# Fitting a nanobody to the helices of a bacterial monooxygenase

A helical surface that mixes small hydrophobic side chains with long charged ones poses a double problem: a binder must cover the nonpolar patches without stranding the charges beside them. Here that surface belonged to a bacterial antibiotic biosynthesis monooxygenase, and the binder was a nanobody of 121 residues. All structures and outcomes below were predicted by computer, and none was measured.

Target sequence: MLTKAVFATLVAREGKEAEVEVFLRSAKTIIEGEPGTRTWYAVKINSREYGIFDTFDDEKGMQTHLHGRVAEALAAQAPELFSEDPIISTYDILANT

Starting nanobody: QVQLVESGGGLVQAGGSLRLSCAASGYTDSIDAMGWFRQAPGKEREGVAAMFLDDDYELYADSVKGRFTISRDKGKNTVYLQMDSLKPEDTATYYCAAIDDEWNPFGFNQWGQGTQVTVSS

Folding the sequences together gives this model.
Amino acid sequence: MLTKAVFATLVAREGKEAEVEVFLRSAKTIIEGEPGTRTWYAVKINSREYGIFDTFDDEKGMQTHLHGRVAEALAAQAPELFSEDPIISTYDILANT
Amino acid sequence: QVQLVESGGGLVQAGGSLRLSCAASGYTDSIDAMGWFRQAPGKEREGVAAMFLDDDYELYADSVKGRFTISRDKGKNTVYLQMDSLKPEDTATYYCAAIDDEWNPFGFNQWGQGTQVTVSS
Repeated sequence: MLTKAVFATLVAREGKEAEVEVFLRSAKTIIEGEPGTRTWYAVKINSREYGIFDTFDDEKGMQTHLHGRVAEALAAQAPELFSEDPIISTYDILANT
Repeated sequence: QVQLVESGGGLVQAGGSLRLSCAASGYTDSIDAMGWFRQAPGKEREGVAAMFLDDDYELYADSVKGRFTISRDKGKNTVYLQMDSLKPEDTATYYCAAIDDEWNPFGFNQWGQGTQVTVSS
């Protein structure tokens, strides 16, 4: 049963859009090895903005993801890739299908 | 461990075409993606196009969509960048790059020496 979600908003620096998309594509493989991360979507919102939406069974799975390899790599590359600090918000899931 | 060698750069008039090639050699089993970057004098390096080798997923900078095409030879670790409808602002040193997941799967960590593309008006 899914109970927790994360949404992250990313704004690419001019000229870094392809690198952001590569990062998001590369992250997919790492996430497939995180059983506590139940769903993971990387989306392109517009020419410069991207989002990541993830869902988890519980707080433990969410915290493992937030301290995992993708989160670490995102934080390390953020100064080079993004024009604003990524915005990462956590949520309780009220309903899902 | 992986070596990337670019070729195909040169001088071309605006509206013309060039085809860049990048051959990867050495231990290539862990290459997840290959792509092209460019850097003009006084500017930061920018990504132009990339291809993930397991599913041939392509991505492009907005500034080159519809004009540039990345492709590869199946069975070889060679990628190409077909550059059509070239503009003076495409003038740059073009670098081949790869993601070798033995080192870091999240970013390009193997680089060629670069090839010059000059587009005259």

Residues are numbered sequentially along each chain, without an antibody numbering scheme. Mutations always refer to the nanobody, and each variant was compared with the parent sequence, the best design up to that point.

In the starting model, the nanobody's CDR2 loop lay across target Glu21, Val22 and Arg25. From CDR3, Phe108 met target Val22, while Phe106 rested among target Phe23, Ala27, Ile30, Arg69, Val70 and Ala73. The framework contacted target Gly15, Glu19 and Lys44.

## F52Y/Y57L/I99Y/F106Y

F52Y/Y57L/I99Y/F106Y was computed to be strongly unfavorable. The variant could not be placed reliably on the target, so its contacts were unknown. In the parent, Phe52 had covered target Val22 and Arg25, and Phe106 had occupied a largely nonpolar patch. Hydroxyl groups may have been costly to bury there, but the simultaneous changes at Tyr57 and Ile99 left the cause open.

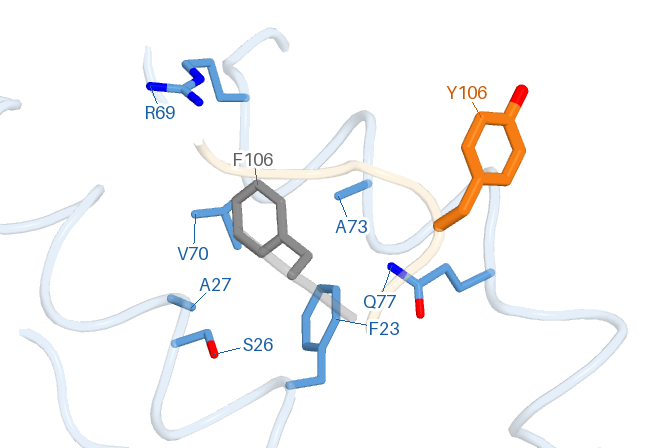
F106Y, with the variant laid onto the parent's pose near target Phe23, Ala27, Val70 and Ala73, showing the old side chain in gray, the new one in orange and target residues in blue. These views use one predicted model apiece and draw its polar contacts as dashes; the description keeps to bonds found in a majority of the models.

## E102A/F106L

This CDR3 pair was computed to be about neutral. Position 102 had no lasting target contact with either side chain. Leu106 kept target Ala27, Ile30 and Ala73, gave up Phe23, Arg69 and Val70, and added Ser26 and a backbone hydrogen bond to Gln77. Nanobody Arg45 gained a backbone hydrogen bond to target Lys16, while Pro105 lost its own to target Ser26. The exchanges apparently balanced, and the parent was retained.

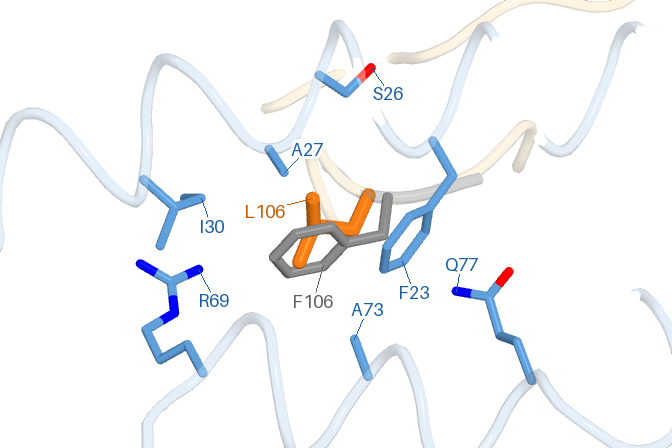
F106L beside target Phe23, Ser26, Ala27, Ile30, Ala73 and Gln77.

## Y57H/I99V

Y57H/I99V likewise left the computed outcome essentially unchanged. In CDR2, His57 lay against target Arg25 as tyrosine had, plausibly because either flat ring can accommodate an arginine side chain. In CDR3, Val99 only grazed target Val22 and Ser26, just like the larger isoleucine. Neither mutation was kept.

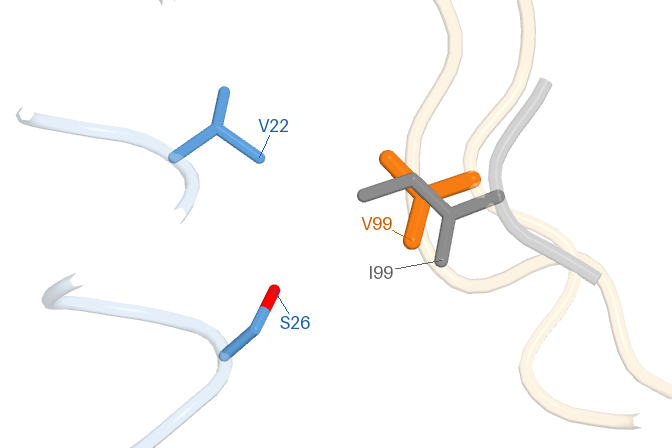
I99V near target Val22 and Ser26.

## A33V/F106L

A33V/F106L was computed to be strongly favorable and became the parent sequence. Ala33 in CDR1 had made no persistent contact, whereas the larger valine reached target Val22. Leu106 nestled among target Phe23, Ser26, Ala27, Ile30, Val70 and Ala73, with a backbone hydrogen bond to Gln77. Nanobody Phe52 extended to target Ser26, and the Pro105 hydrogen bond again gave way to one between Arg45 and target Lys16.

Because F106L had been neutral alongside E102A, leucine alone was not an established explanation. Val33 may have filled a gap and helped the loops seat together, although it was never tested by itself.

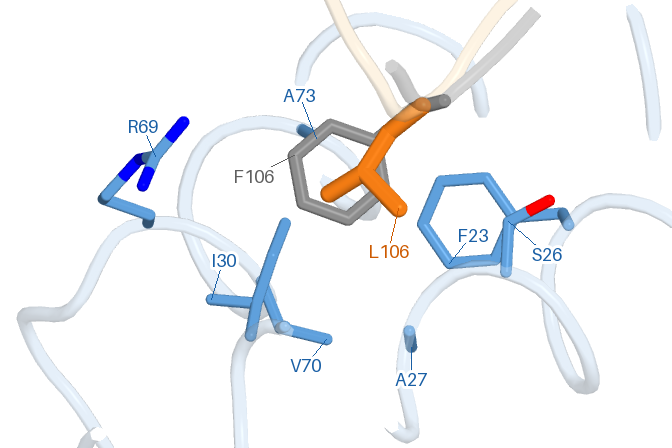
F106L among target Phe23, Ser26, Ala27, Ile30, Val70 and Ala73.

## Y57F/P105T/L106Y/F108L

Together, these mutations were computed to be unfavorable. Phe57 stayed against target Arg25, but the nanobody shifted and all three altered CDR3 residues disengaged. This removed Pro105's contact with target Ile30, Leu106's hydrophobic seat, and Phe108's contacts with target Glu19 and Val22. Nanobody Trp103 instead reached target Phe23 and Ser26, apparently an inadequate substitute.

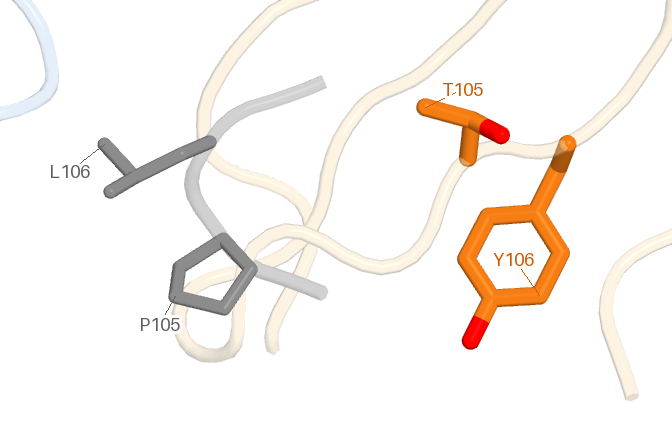
L106Y and P105T, with the old binder laid onto the new pose and no target residue close enough to draw.

## F52M/D55E/L59N/F108Y

The computed effect of F52M/D55E/L59N/F108Y was strongly unfavorable. Glu55 preserved the salt bridge to target Arg25, but coverage of target Val22 thinned. Met52 retained only Arg25, Asn59 left Glu21 and Val22 to hydrogen-bond with the target's Ala18 backbone, and Tyr108 merely brushed Val22. Framework contacts with target Gly15 also disappeared. New polar contacts seemingly could not repay the lost packing.

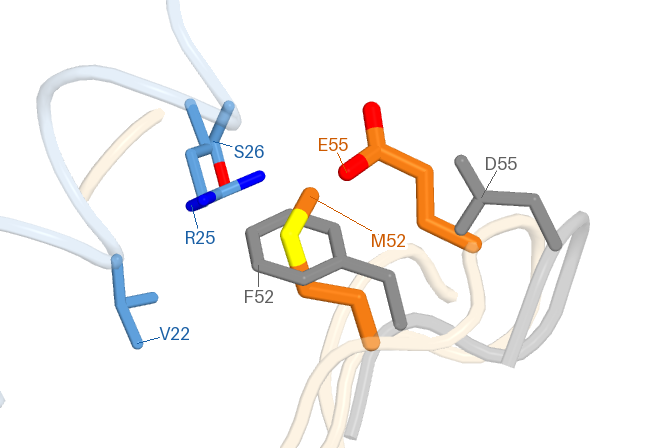
F52M and D55E beside target Val22, Arg25 and Ser26.

## D55N/F108R

D55N/F108R was computed to be highly unfavorable. Neutral Asn55 lost the salt bridge to target Arg25, and charged Arg108 abandoned target Glu19 and Val22. In the shifted pose, Leu106 also left target Phe23, Ser26 and Ala27. Nanobody Arg45 formed salt bridges with target Glu19 and Glu80, though it approached the like charge of Lys16. New ion pairs thus did not guarantee a better design.

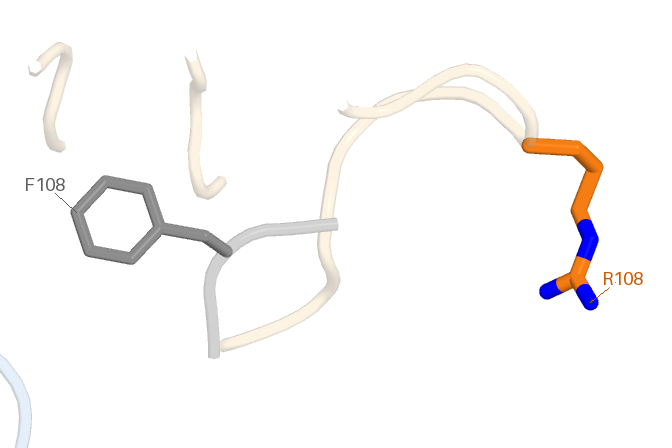
F108R, with the old binder laid onto the new pose and no target residue within drawing distance.

## F52I/L59Y

This CDR2 pair was computed to be strongly unfavorable, and no dependable binding geometry was predicted. Phe52 and Leu59 had both covered target Val22. Replacing the ring with a branched chain and the branched chain with a ring may have spoiled their fit, despite keeping considerable nonpolar surface.

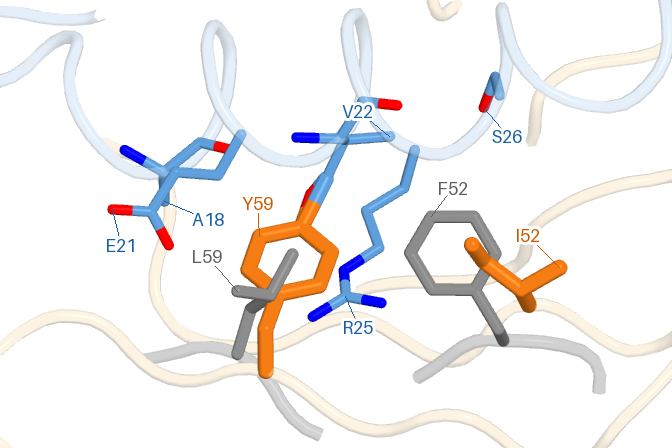
L59Y and F52I with target Ala18, Glu21, Val22, Arg25 and Ser26.

## Y57S/L59G

For Y57S/L59G, the computed change was large and unfavorable. Ser57 scarcely reached target Arg25, and Gly59 had no side chain to offer target Glu21 and Val22. The losses spread to the nanobody's Asp55 salt bridge, Phe52's contact with target Ser26, and the backbone hydrogen bond between nanobody Gly47 and target Gly15. The original side chains probably helped hold their neighbors in position.

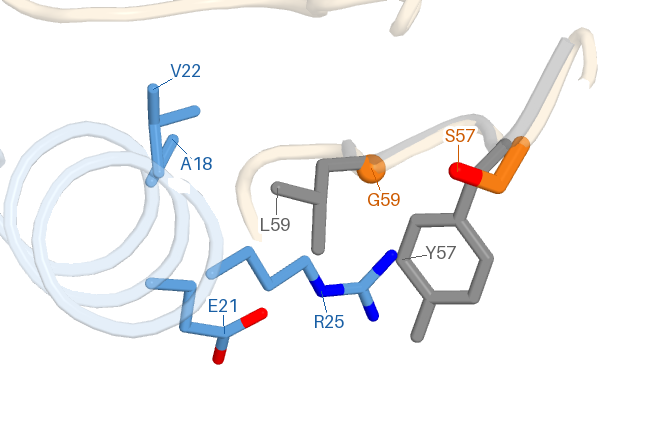
L59G and Y57S facing target Ala18, Glu21, Val22 and Arg25.

## F52I/F108Y

F52I/F108Y was also computed to be strongly unfavorable. Ile52 kept target Arg25 but lost Val22 and Ser26, while Tyr108 kept Val22 but lost Glu19. The framework let go of target Gly15 and Lys16, and nanobody Asp62 came near the similarly charged target Glu17. As with methionine, a nonaromatic residue at position 52 covered less of the helix, suggesting that the ring's breadth mattered.

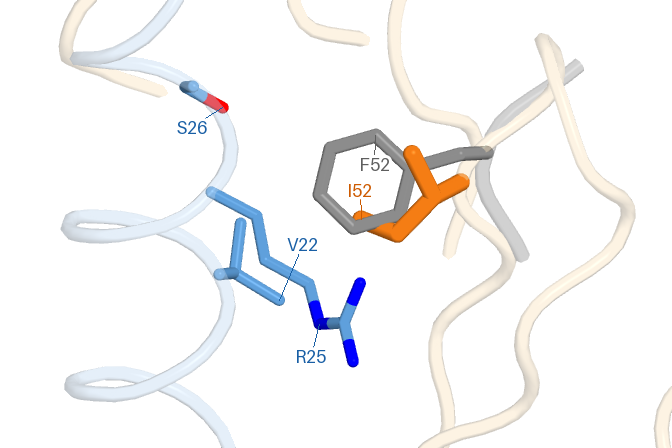
F52I next to target Val22, Arg25 and Ser26.

## P105I/F108I

Placing isoleucine at both CDR3 positions was computed to be unfavorable. The pose moved: Ile105 left target Ile30 and only skimmed Phe23 and Gln77, while Ile108 made no stable contact. Nanobody Trp103 took over Ile30, but Leu106 lost target Phe23 and Ser26. Hydrophobicity alone seemed insufficient, perhaps because proline's rigidity and phenylalanine's shape helped organize the loop.

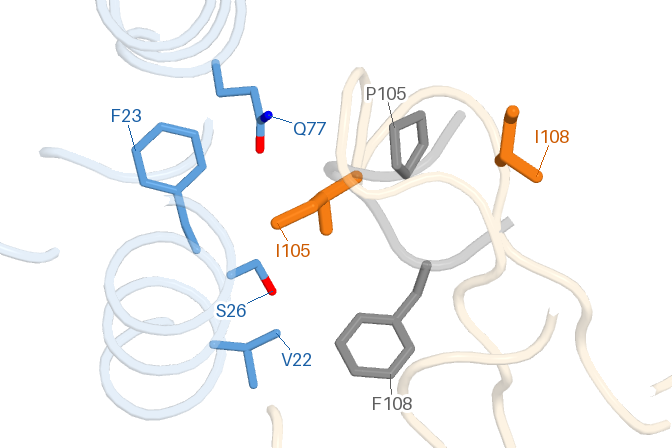
P105I and F108I near target Val22, Phe23, Ser26 and Gln77, with the old binder laid onto the new pose.

## D32S/N109T

D32S/N109T was computed to be favorable and was carried forward in the parent sequence. Neither position 32 in CDR1 nor position 109 in CDR3 held a consistent target contact before or after mutation, so contacts did not explain the gain. An effect on loop conformation or overall charge was possible.

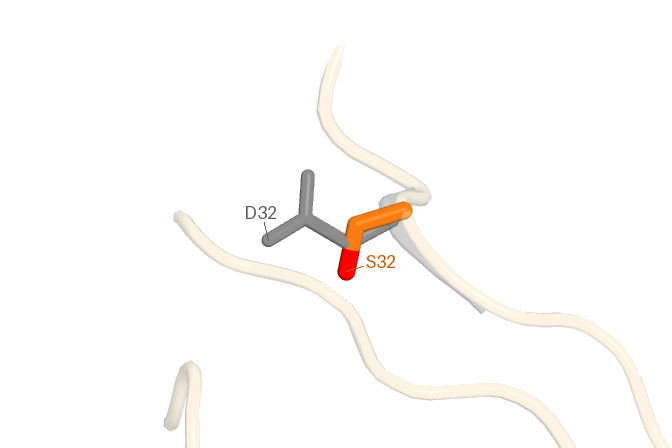
D32S, with no target residue near enough to be drawn.

## V33Q/L59H/L106S/F108E

This combination was computed to be highly unfavorable and yielded no trustworthy model of the complex. In the parent, Leu59 and Phe108 had lain against target Val22, Val33 had lightly touched it, and Leu106 had filled the patch around target Phe23. Making all four polar probably removed much of the incentive to exclude water from the interface.

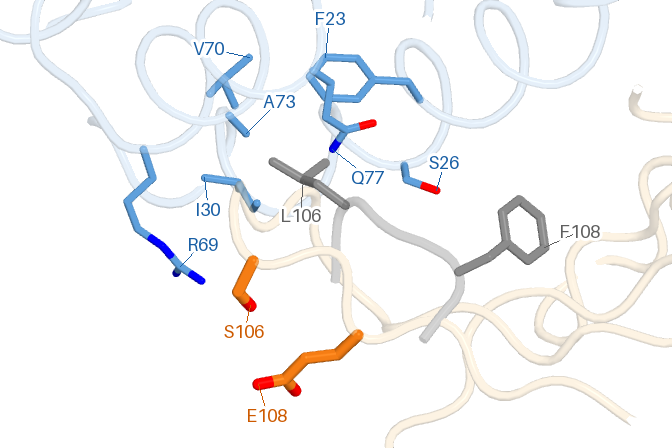
L106S and F108E, with the variant laid onto the parent's pose near target Phe23, Ser26, Ile30, Val70 and Ala73.

## Y57H/L59F

Y57H/L59F was computed to be unfavorable. His57 remained against target Arg25, and Phe59 added Arg25 to leucine's contacts with target Glu21 and Val22. However, framework Asp62 lost its salt bridge to target Lys44. Since Y57H had been tolerated in an earlier background, the bulkier Phe59 was the likelier cause, though it was not isolated.

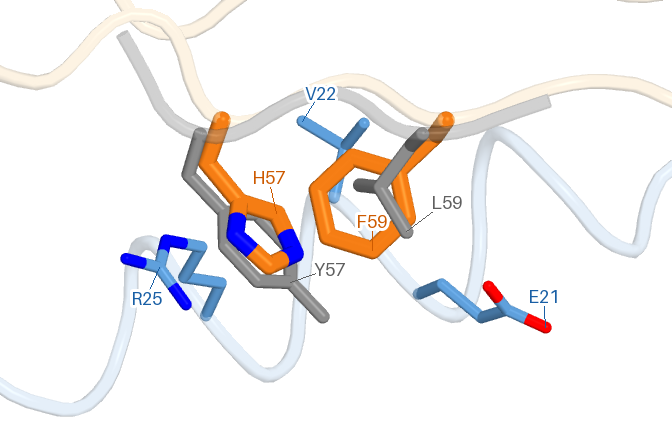
L59F and Y57H alongside target Glu21, Val22 and Arg25.

## D55K/I99N

The prediction for D55K/I99N was strongly unfavorable. Charge reversal at position 55 exchanged the salt bridge with target Arg25 for a position near positively charged target Lys28. Asn99 lost isoleucine's faint contacts with target Val22 and Ser26, and the bridge from nanobody Asp62 to target Lys44 vanished. Electrostatic mismatch was a plausible contributor.

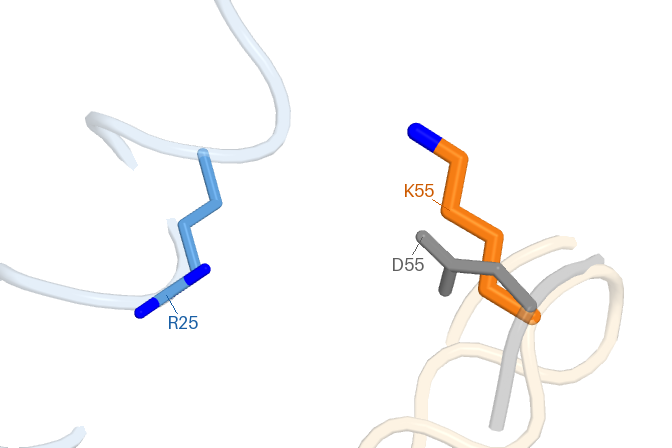
D55K near target Arg25.

## L59M/G107P

L59M/G107P was computed to be unfavorable by a large margin. Met59 preserved leucine's contacts with target Glu21 and Val22. In CDR3, Pro107 pressed against target Gln77, which glycine had only grazed, but Leu106's backbone hydrogen bond to Gln77 disappeared. Proline restricts the backbone and lacks an amide hydrogen, so it may have disrupted that bond, although a cost from methionine could not be excluded.

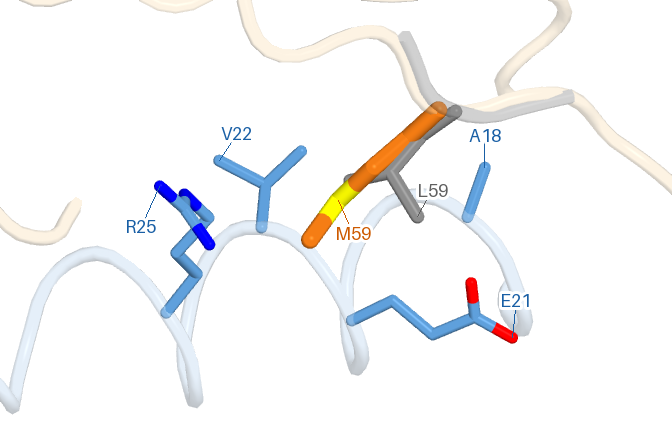
L59M beside target Ala18, Glu21, Val22 and Arg25.

## D29G/M34V/D54G/G107K

D29G/M34V/D54G/G107K was computed to be favorable and became the parent sequence. Positions 29 and 34 in CDR1 and 54 in CDR2 made no sustained target contact in either form. Lys107 lay against target Gln77 and, unlike proline, left Leu106's hydrogen bond intact. That packing or the less negative overall charge may have helped, but no single mutation could be credited.

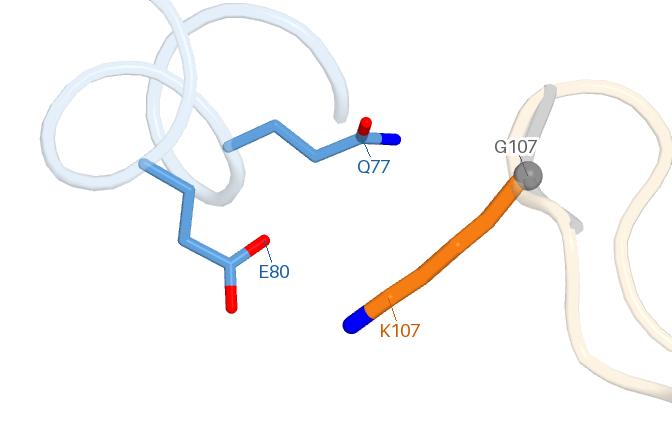
G107K near target Gln77 and Glu80.

## What the predictions favor at this site

The best design carried A33V/F106L, D32S/N109T and D29G/M34V/D54G/G107K. It was computed to be far more favorable than the starting nanobody, with a confidently predicted interface.

Final nanobody: QVQLVESGGGLVQAGGSLRLSCAASGYTGSISVVGWFRQAPGKEREGVAAMFLGDDYELYADSVKGRFTISRDKGKNTVYLQMDSLKPEDTATYYCAAIDDEWNPLKFTQWGQGTQVTVSS

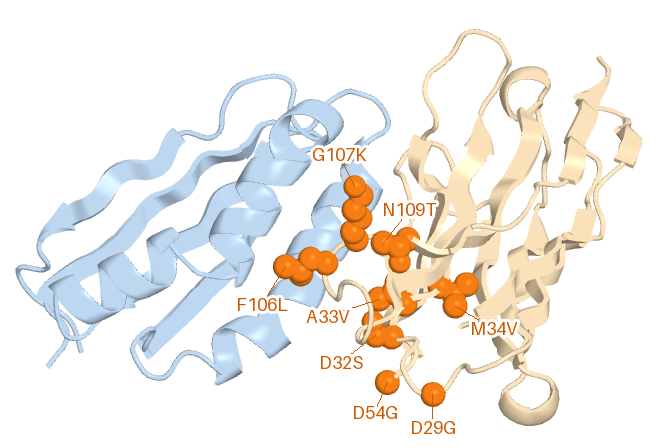
The whole final complex, with the target in pale blue, the binder in pale orange and side chains that differ from the start as orange spheres.

The predictions favored a closely fitted nonpolar cover over target Val22, supplied by nanobody Val33, Phe52, Leu59 and Phe108. Every variant that replaced one of the last three fared worse, although always with other mutations present. The patch around target Phe23, Ala27, Ile30, Val70 and Ala73 suited a hydrophobic residue at position 106, in the best design a leucine whose backbone bonded to target Gln77. It was flanked by Pro105 against target Ile30 and Lys107 against Gln77.

At target Arg25, the models favored an acidic side chain at nanobody position 55 and a flat ring at position 57. The framework completed the interface: Arg45 and Gly47 made backbone hydrogen bonds to target Lys16 and Gly15, while Glu44 and Asp62 formed salt bridges with target Arg13 and Lys44, respectively.

The predictions argued against combinations that put polar groups on the hydrophobic patches, shrank the CDR2 contact residues, removed or reversed the charge at position 55, or placed proline at position 107. Additional contacts were not worth pursuing when they displaced the packing around target Val22 and Phe23.